A tyrosine just short of the C terminus marked one end of the site on the target, 5-hydroxyisourate hydrolase from Orchesella cincta. The site also took in a patch of leucines and a strand bearing arginines. The binder was a nanobody, and I have numbered each chain sequentially. Nothing was measured at the bench; all structures and binding effects were computed.

Target: MASNPLTSHVLDTATGKPAVGIPVTLSKFENDVWRQISRKWAFQDTANRLRWTGWKSDIIEEFTPSKYKLTFETLAYYEGRGEKTFYPYIDVIFEIERSEEHYHVPILLSAYGYSTYRGS

Starting nanobody: QVQLQESGGGLVQAGGSLRLSCAASGNISSNDFMGWYRQAPGKEREFVAGIIGADLTVYADSVKGRFTISRDNAKNTVYLQMNSLKPEDTAVYYCAVIRFSSDDGDYVYTYWGQGTQVTVSS

Co-folded model of the target and the binder:
């Protein structure tokens, strides 16, 4: 079975745990516009483990070299905790040149800061 | 399975320095976050510093400029150099590893050490 070509997660650095329930939208840049491909959430499974987000079935026929965007809807996560955040949402934009590779594009999230990186 | 062994805690005078170490056993990759958290009596556990790979570092505002996190990938060991220590740095310090595995069905695993006590006297 082919590996998942694009994955992500949100780590809440304050707790050291993945942030559950933050919607993540994947978009592809085509014809000078962003086209939404999919919008997903992370869940805890029945073994109380958090599954991270992957887009294998969503992009299997259209994962070509192009610009992509992940939009993390982080505001409601903080509002549900009674906390303020600097970010209404966070966009991470990246360009893929070799669509046969695996890309992991997560964020390390704090209320007033974030970091992102490419993992494998 | 990851096991964590912390060392380097102790009693130190205000203004002094300590270096914490955390050796991780098991398979750790560049995707894995390694970090330090602390818990003072009567307070919730709070983030101190984290590192991914060799040089992507994140610090809590309260320790920036005083603490430095680093990682020795050959030894699977993360270090926390703590300088200019203050009484409010007194806490149990916990090492954490957050492992991201696509081989196990895209799960996230968090591993904690048992903690090491740091006490800063005035």

At the outset, the binder's CDR2 lay against that tyrosine, Tyr117, and its CDR1 residue Phe33 covered target Leu11 and Leu108. Framework Tyr37 hydrogen-bonded to the target backbone at Thr13 and Gly16, while CDR3 ran alongside target Arg49 to Trp52. Every substitution below was made in the binder, and each mutant was compared with the parent, the best design up to that point.

## Ile52Tyr

The computed call for Ile52Tyr was that binding went down. In CDR2, the isoleucine had rested against target Leu108 and Tyr117, whereas the mutant could not be placed reliably. The aromatic ring was probably too bulky for that space, and the parent was kept.

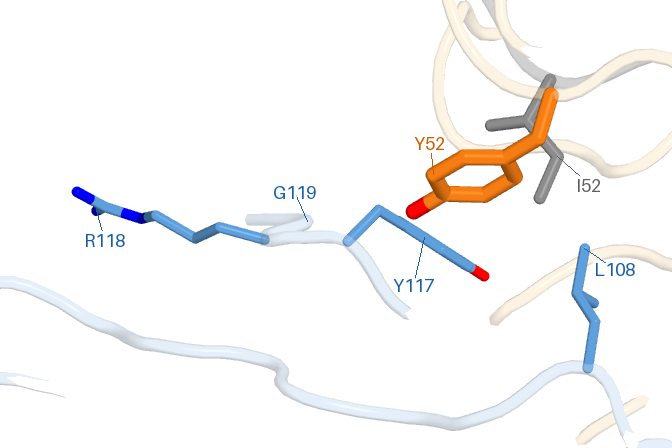
Ile52Tyr laid onto the parent's pose, with the old side chain gray, the new one orange and target Leu108, Tyr117, Arg118 and Gly119 blue. Throughout, dashed lines are the polar contacts of just the one model drawn; the discussion ignores those that don't recur across predictions.

## Gly53Ser and Tyr109Glu

In predicted binding, Gly53Ser with Tyr109Glu made the mutant superior to the parent. Position 53 in CDR2 had no persistent contact before or after. In CDR3, glutamate lay against target Arg49 as the tyrosine had, and added a salt bridge. That charge pairing plausibly outweighed the loss of contact between binder Ile52 and target Leu108, and between binder Ile98 and target Gly16, though neither substitution was tried alone. Both were carried forward.

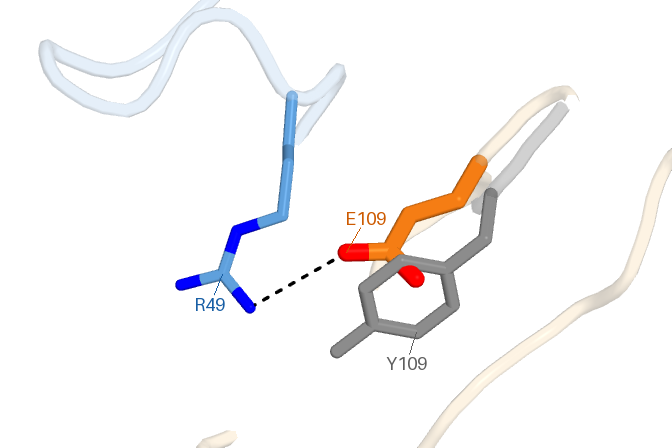
Tyr109Glu beside target Arg49.

## Leu56Val and Asp104Ala

The prediction marked Leu56Val with Asp104Ala as affinity-reducing. Leu56 in CDR2 had leaned on target Tyr117, and the backbone of Asp104 in CDR3 had hydrogen-bonded to target Arg51. No trustworthy complex emerged, so I could not tell whether the shorter reach or the missing charge was responsible. Neither change was kept.

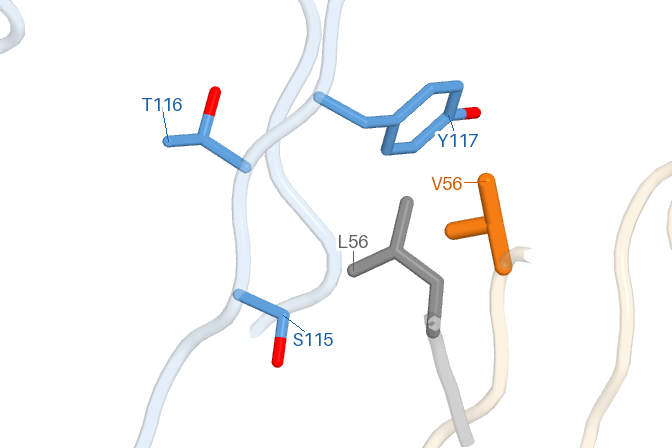
Leu56Val with target Ser115, Thr116 and Tyr117.

## Val108Ala

In a word, the forecast for Val108Ala was worse. This CDR3 valine had touched target His9 and Pro18 while pairing its backbone with target Leu50. Alanine kept the pairing and the proline contact but no longer reached the histidine. Binder Phe100 also left target His104, and binder Asp104 lost its bond to target Arg51. Although binder Ile98 regained target Gly16, the smaller side chain seemed to seat the loop less well, and valine stayed.

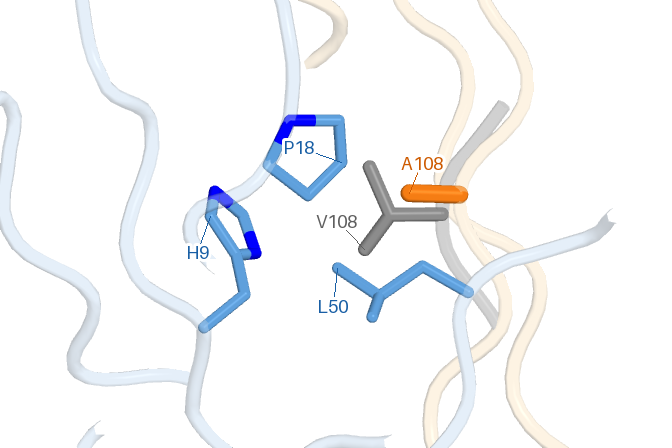
Val108Ala with target His9, Pro18 and Leu50.

## Ile52Val

For Ile52Val, the call was that modelled binding went up. Valine preserved the contact with target Tyr117, and nearby binder Leu56 picked up target Ser115. Trimming a carbon while keeping the branched shape may have let CDR2 settle more closely. This mutant became the parent.

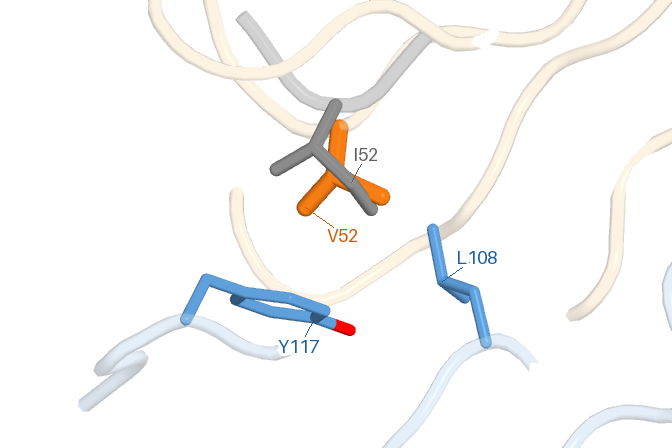
Ile52Val with target Leu108 and Tyr117.

## Val52Gly

Val52Gly left the mutant far inferior to the parent in expected binding. It removed the side chain that had met target Tyr117, and the nanobody no longer found a well-defined position. Lost hydrophobic contact and a more flexible loop could both have contributed.

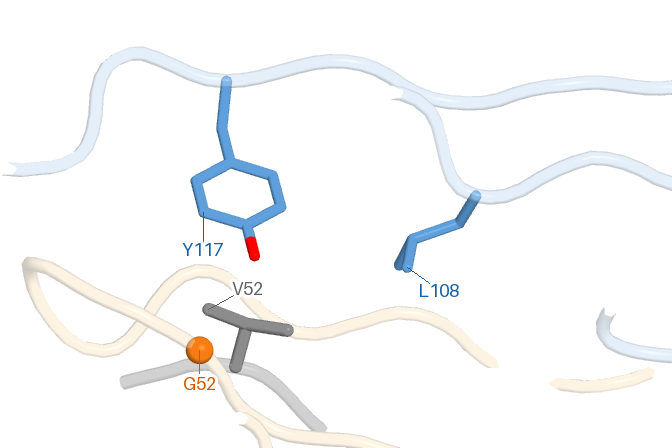
Val52Gly with target Leu108 and Tyr117.

## Val52Ala

Val52Ala was computed to be strongly affinity-reducing. With only a methyl group in place of the valine that had touched target Tyr117, the binding mode was again uncertain. Since alanine lacks glycine's unusual flexibility, missing bulk became the likelier explanation for both results. Valine remained.

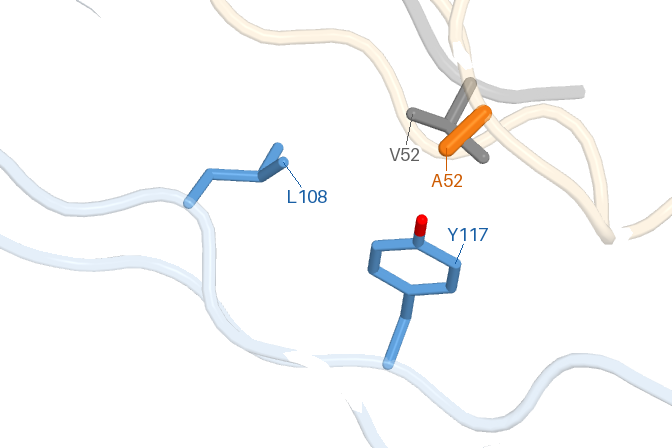
Val52Ala with target Leu108 and Tyr117.

## Phe33Tyr and Leu56Phe

My one word for the predicted effect of Phe33Tyr with Leu56Phe was worse. Tyr33 still covered target Leu11 and Leu108. Phe56 held on to target Tyr117 but exchanged target Leu108 and Ser115 for target Thr116, and binder Thr110 lost its hydrogen bond to the target's Gly16 backbone. Either a hydroxyl near the leucines or a larger ring in CDR2 could have been the cause, and both were dropped.

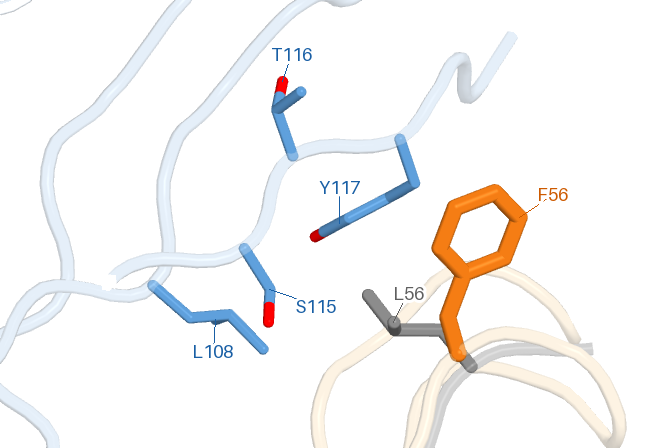
Leu56Phe with target Leu108, Ser115, Thr116 and Tyr117.

## Ser102Thr and Asp106Pro

The call on Ser102Thr with Asp106Pro, both in CDR3, was a rise in predicted binding. Neither residue at 102 engaged the target consistently. Proline gave up the aspartate's hydrogen bonds to target Asn4 and Gly54, but nestled against Asn4, Thr7 and Trp52 and retained the backbone pairing with Trp52. Binder Glu109 gained target Asn48, while binder Leu56 left target Ser115 and binder Tyr107 lost a hydrogen bond to target Arg49. Proline may have stiffened the loop in a suitable shape, but the credit belonged to the pair, which passed into the parent.

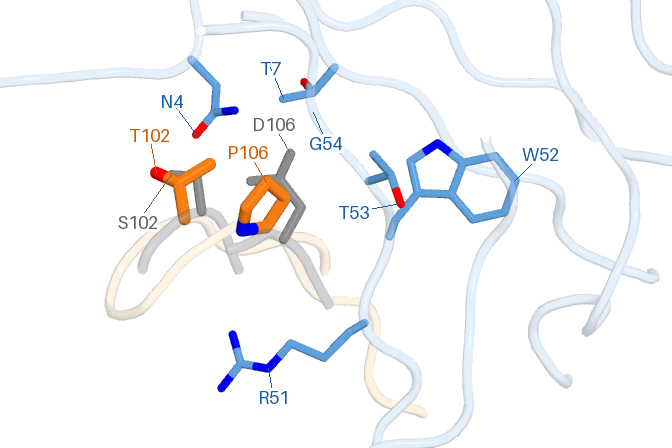
Asp106Pro and Ser102Thr with target Asn4, Thr7 and Arg51 to Gly54.

## Val58Arg

As far as modelled binding went, Val58Arg was far inferior to the parent. The CDR2 valine had only grazed target Leu108 and Ser115, yet the mutant gave no convincing complex. I suspected that a long, charged side chain could not be accommodated beside the leucine patch.

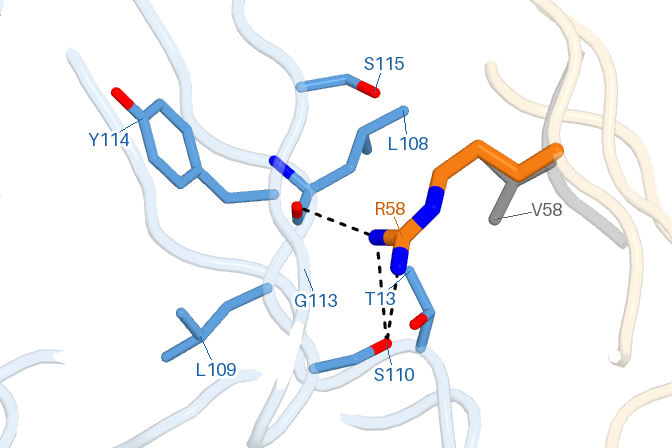
Val58Arg with target residues including Thr13, Leu108 and Ser115.

## Phe33Ile

Phe33Ile came out of the prediction as sharply affinity-reducing. The phenyl ring had spanned target Leu11 and Leu108, and without it the binder had no dependable placement. Tyrosine had preserved those contacts earlier, suggesting that the patch needed a broad, flat ring as well as hydrophobic character.

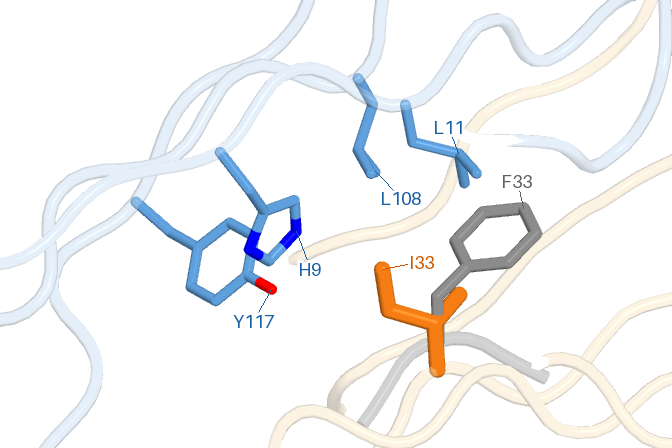
Phe33Ile with target His9, Leu11, Leu108 and Tyr117.

## Phe100Glu

Summed up in a word, expected binding for Phe100Glu was worse. The CDR3 ring had sat against target Thr7 and His104. Glutamate offered a hydrogen bond to His104 instead, and binder Glu109 lost touch with target Asn48. The polar bond apparently did not repay the lost packing, so phenylalanine stayed.

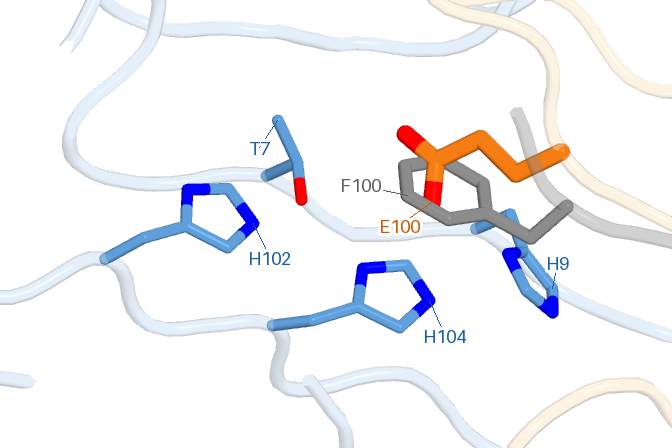
Phe100Glu with target Thr7, His9, His102 and His104.

## Ile98Val

With Ile98Val, the computed call was that binding went up. At the base of CDR3, valine touched target Leu11 just as isoleucine had, and binder Leu56 recovered target Ser115. The local contacts did not explain the gain, though a small shift of the whole binder might have. The substitution was carried forward.

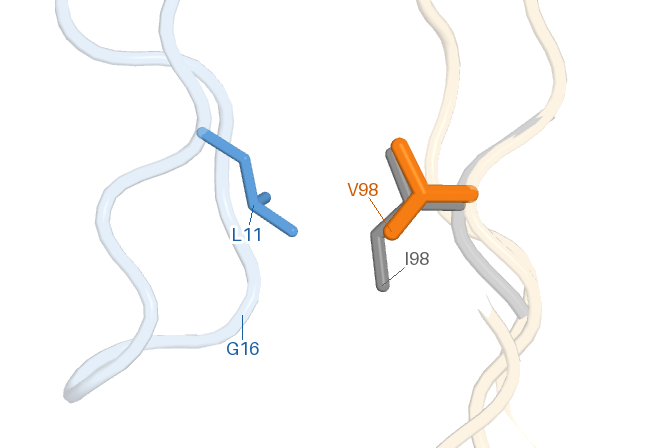
Ile98Val with target Leu11 and Gly16.

## Tyr107Asp

Tyr107Asp was predicted to make the binder far inferior to the parent. This CDR3 tyrosine had lain against target Arg49 and Arg51. Aspartate formed a salt bridge with Arg49 but let go of Arg51, which also lost its bonds to the backbone of binder Asp104 and Gly105. The hydrogen bond from binder Asn31 to target Ser120 went too. Arginines pack well against aromatic rings, and a complementary charge seemed a poor replacement here.

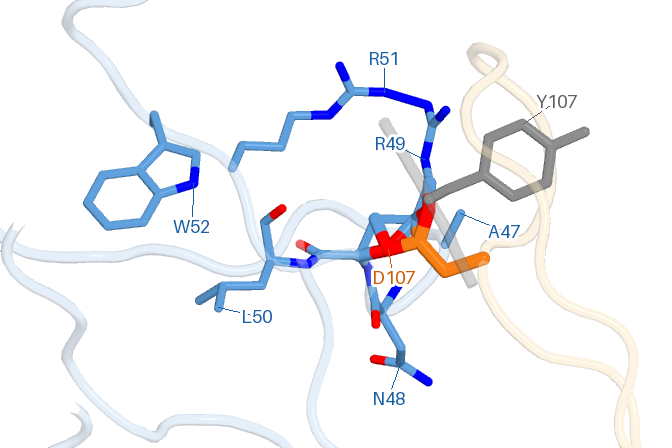
Tyr107Asp with target Ala47 to Trp52.

## Leu56Phe and Tyr107Lys

The computed label for Leu56Phe with Tyr107Lys was strongly affinity-reducing. The leucine had contacted target Ser115 and Tyr117, and the tyrosine target Arg49 and Arg51, but the mutant's arrangement was too uncertain to read. Lysine beside arginines would invite repulsion, although Phe56 might have shared the blame.

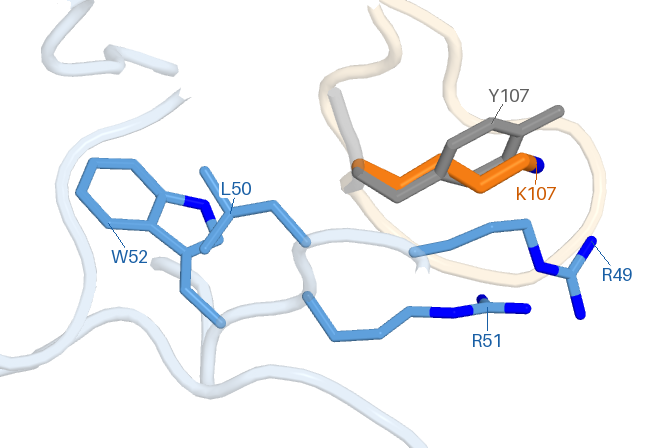
Tyr107Lys with target Arg49, Leu50, Arg51 and Trp52.

## Tyr107Gln and Glu109Val

For Tyr107Gln with Glu109Val, the prediction in a word was worse. Glutamine hydrogen-bonded to target Arg49 and stayed against Arg51, while valine touched Arg49 without the salt bridge. Binder Asp104 gained a salt bridge to target Arg51, but binder Phe47, Leu56 and Gly105 each lost some contact. Removing the ring, the charge or both could have accounted for the decline, and the parent stood.

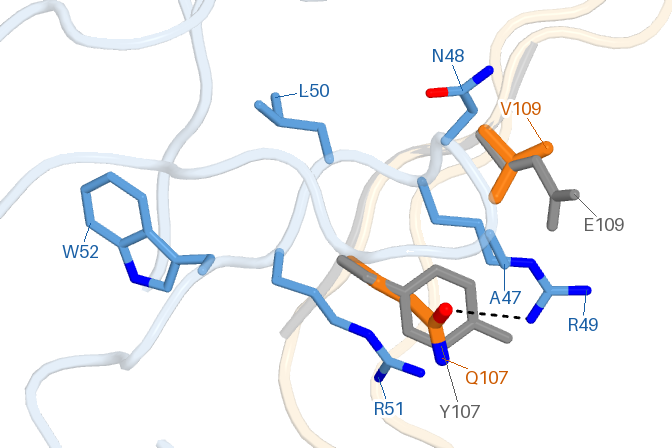
Tyr107Gln and Glu109Val with target Ala47 to Trp52.

## Val108Tyr

The call for Val108Tyr was a fall in modelled binding. Tyrosine retained the valine's contacts, added packing against target Leu50 and hydrogen-bonded to the target's Val10 backbone. Elsewhere, binder Asp104 gained a salt bridge to target Arg51 and binder Phe47 left target Ala14. These mostly richer contacts did not explain the result; fitting the larger ring may have carried a cost.

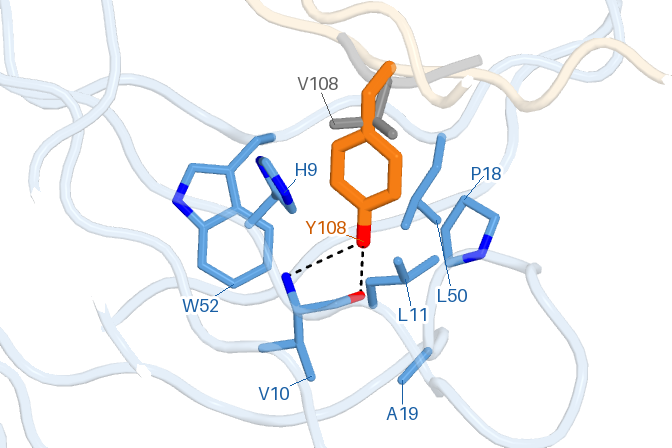
Val108Tyr with target residues including His9, Val10, Pro18 and Leu50.

## Val58Trp and Phe100Pro

In expected binding, Val58Trp with Phe100Pro was far inferior to the parent. Val58 had skimmed target Leu108 and Ser115, and Phe100 had covered target Thr7 and His104. The mutant could not be positioned with any certainty. Crowding by tryptophan, loss of the phenyl ring and a backbone constrained by proline were all possible causes.

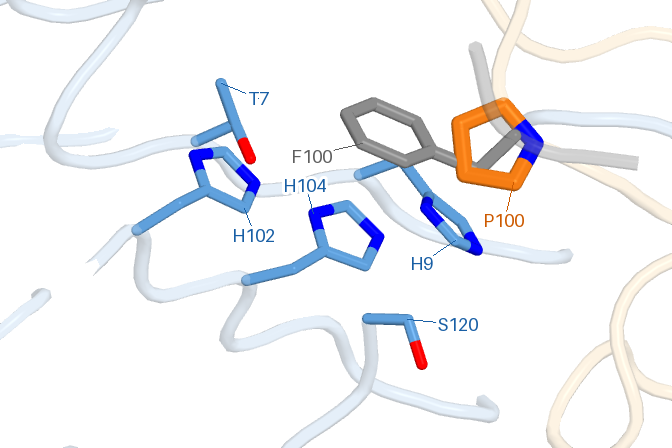
Phe100Pro laid onto the parent's pose, with target Thr7, His9, His102, His104 and Ser120.

## What the target favored

The best design was the Ile98Val mutant, which also carried Ile52Val, Gly53Ser, Ser102Thr, Asp106Pro and Tyr109Glu. It was predicted to bind far better than the starting nanobody, and its interface was modelled with confidence.

Final nanobody: QVQLQESGGGLVQAGGSLRLSCAASGNISSNDFMGWYRQAPGKEREFVAGIVSADLTVYADSVKGRFTISRDNAKNTVYLQMNSLKPEDTAVYYCAVVRFSTDDGPYVETYWGQGTQVTVSS

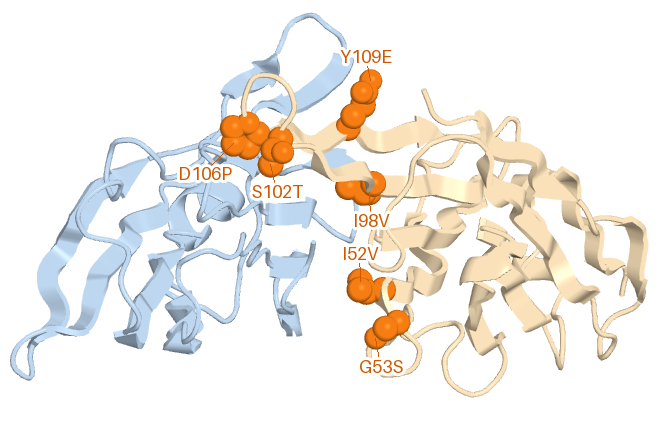
The final complex, with the target pale blue, the binder pale orange and the side chains that differ from the start as orange spheres.

The predictions favored aromatic rings at binder position 33 over target Leu11 and Leu108, at 100 against target Thr7 and His104, and at 107 against target Arg49 and Arg51. They preferred valine at binder 52 beside target Tyr117, at 98 beside target Leu11, and at 108 beside target His9 and Pro18. Binder Glu109, paired with target Arg49, and binder Pro106, against target Trp52, were also favored, though each arrived with a companion substitution. Underlying these contacts were the backbone pairing of CDR3 with target Leu50 and Trp52 and the hydrogen bonds of framework Tyr37.

The predictions argued against shrinking or greatly enlarging the binder's valines at 52 and 108, and against trading its interface rings at 33, 100 and 107 for charged or aliphatic side chains, even where a salt bridge resulted. Large residues at binder 58 were also disfavored, as was replacing its Leu56, although that was only tried alongside other substitutions.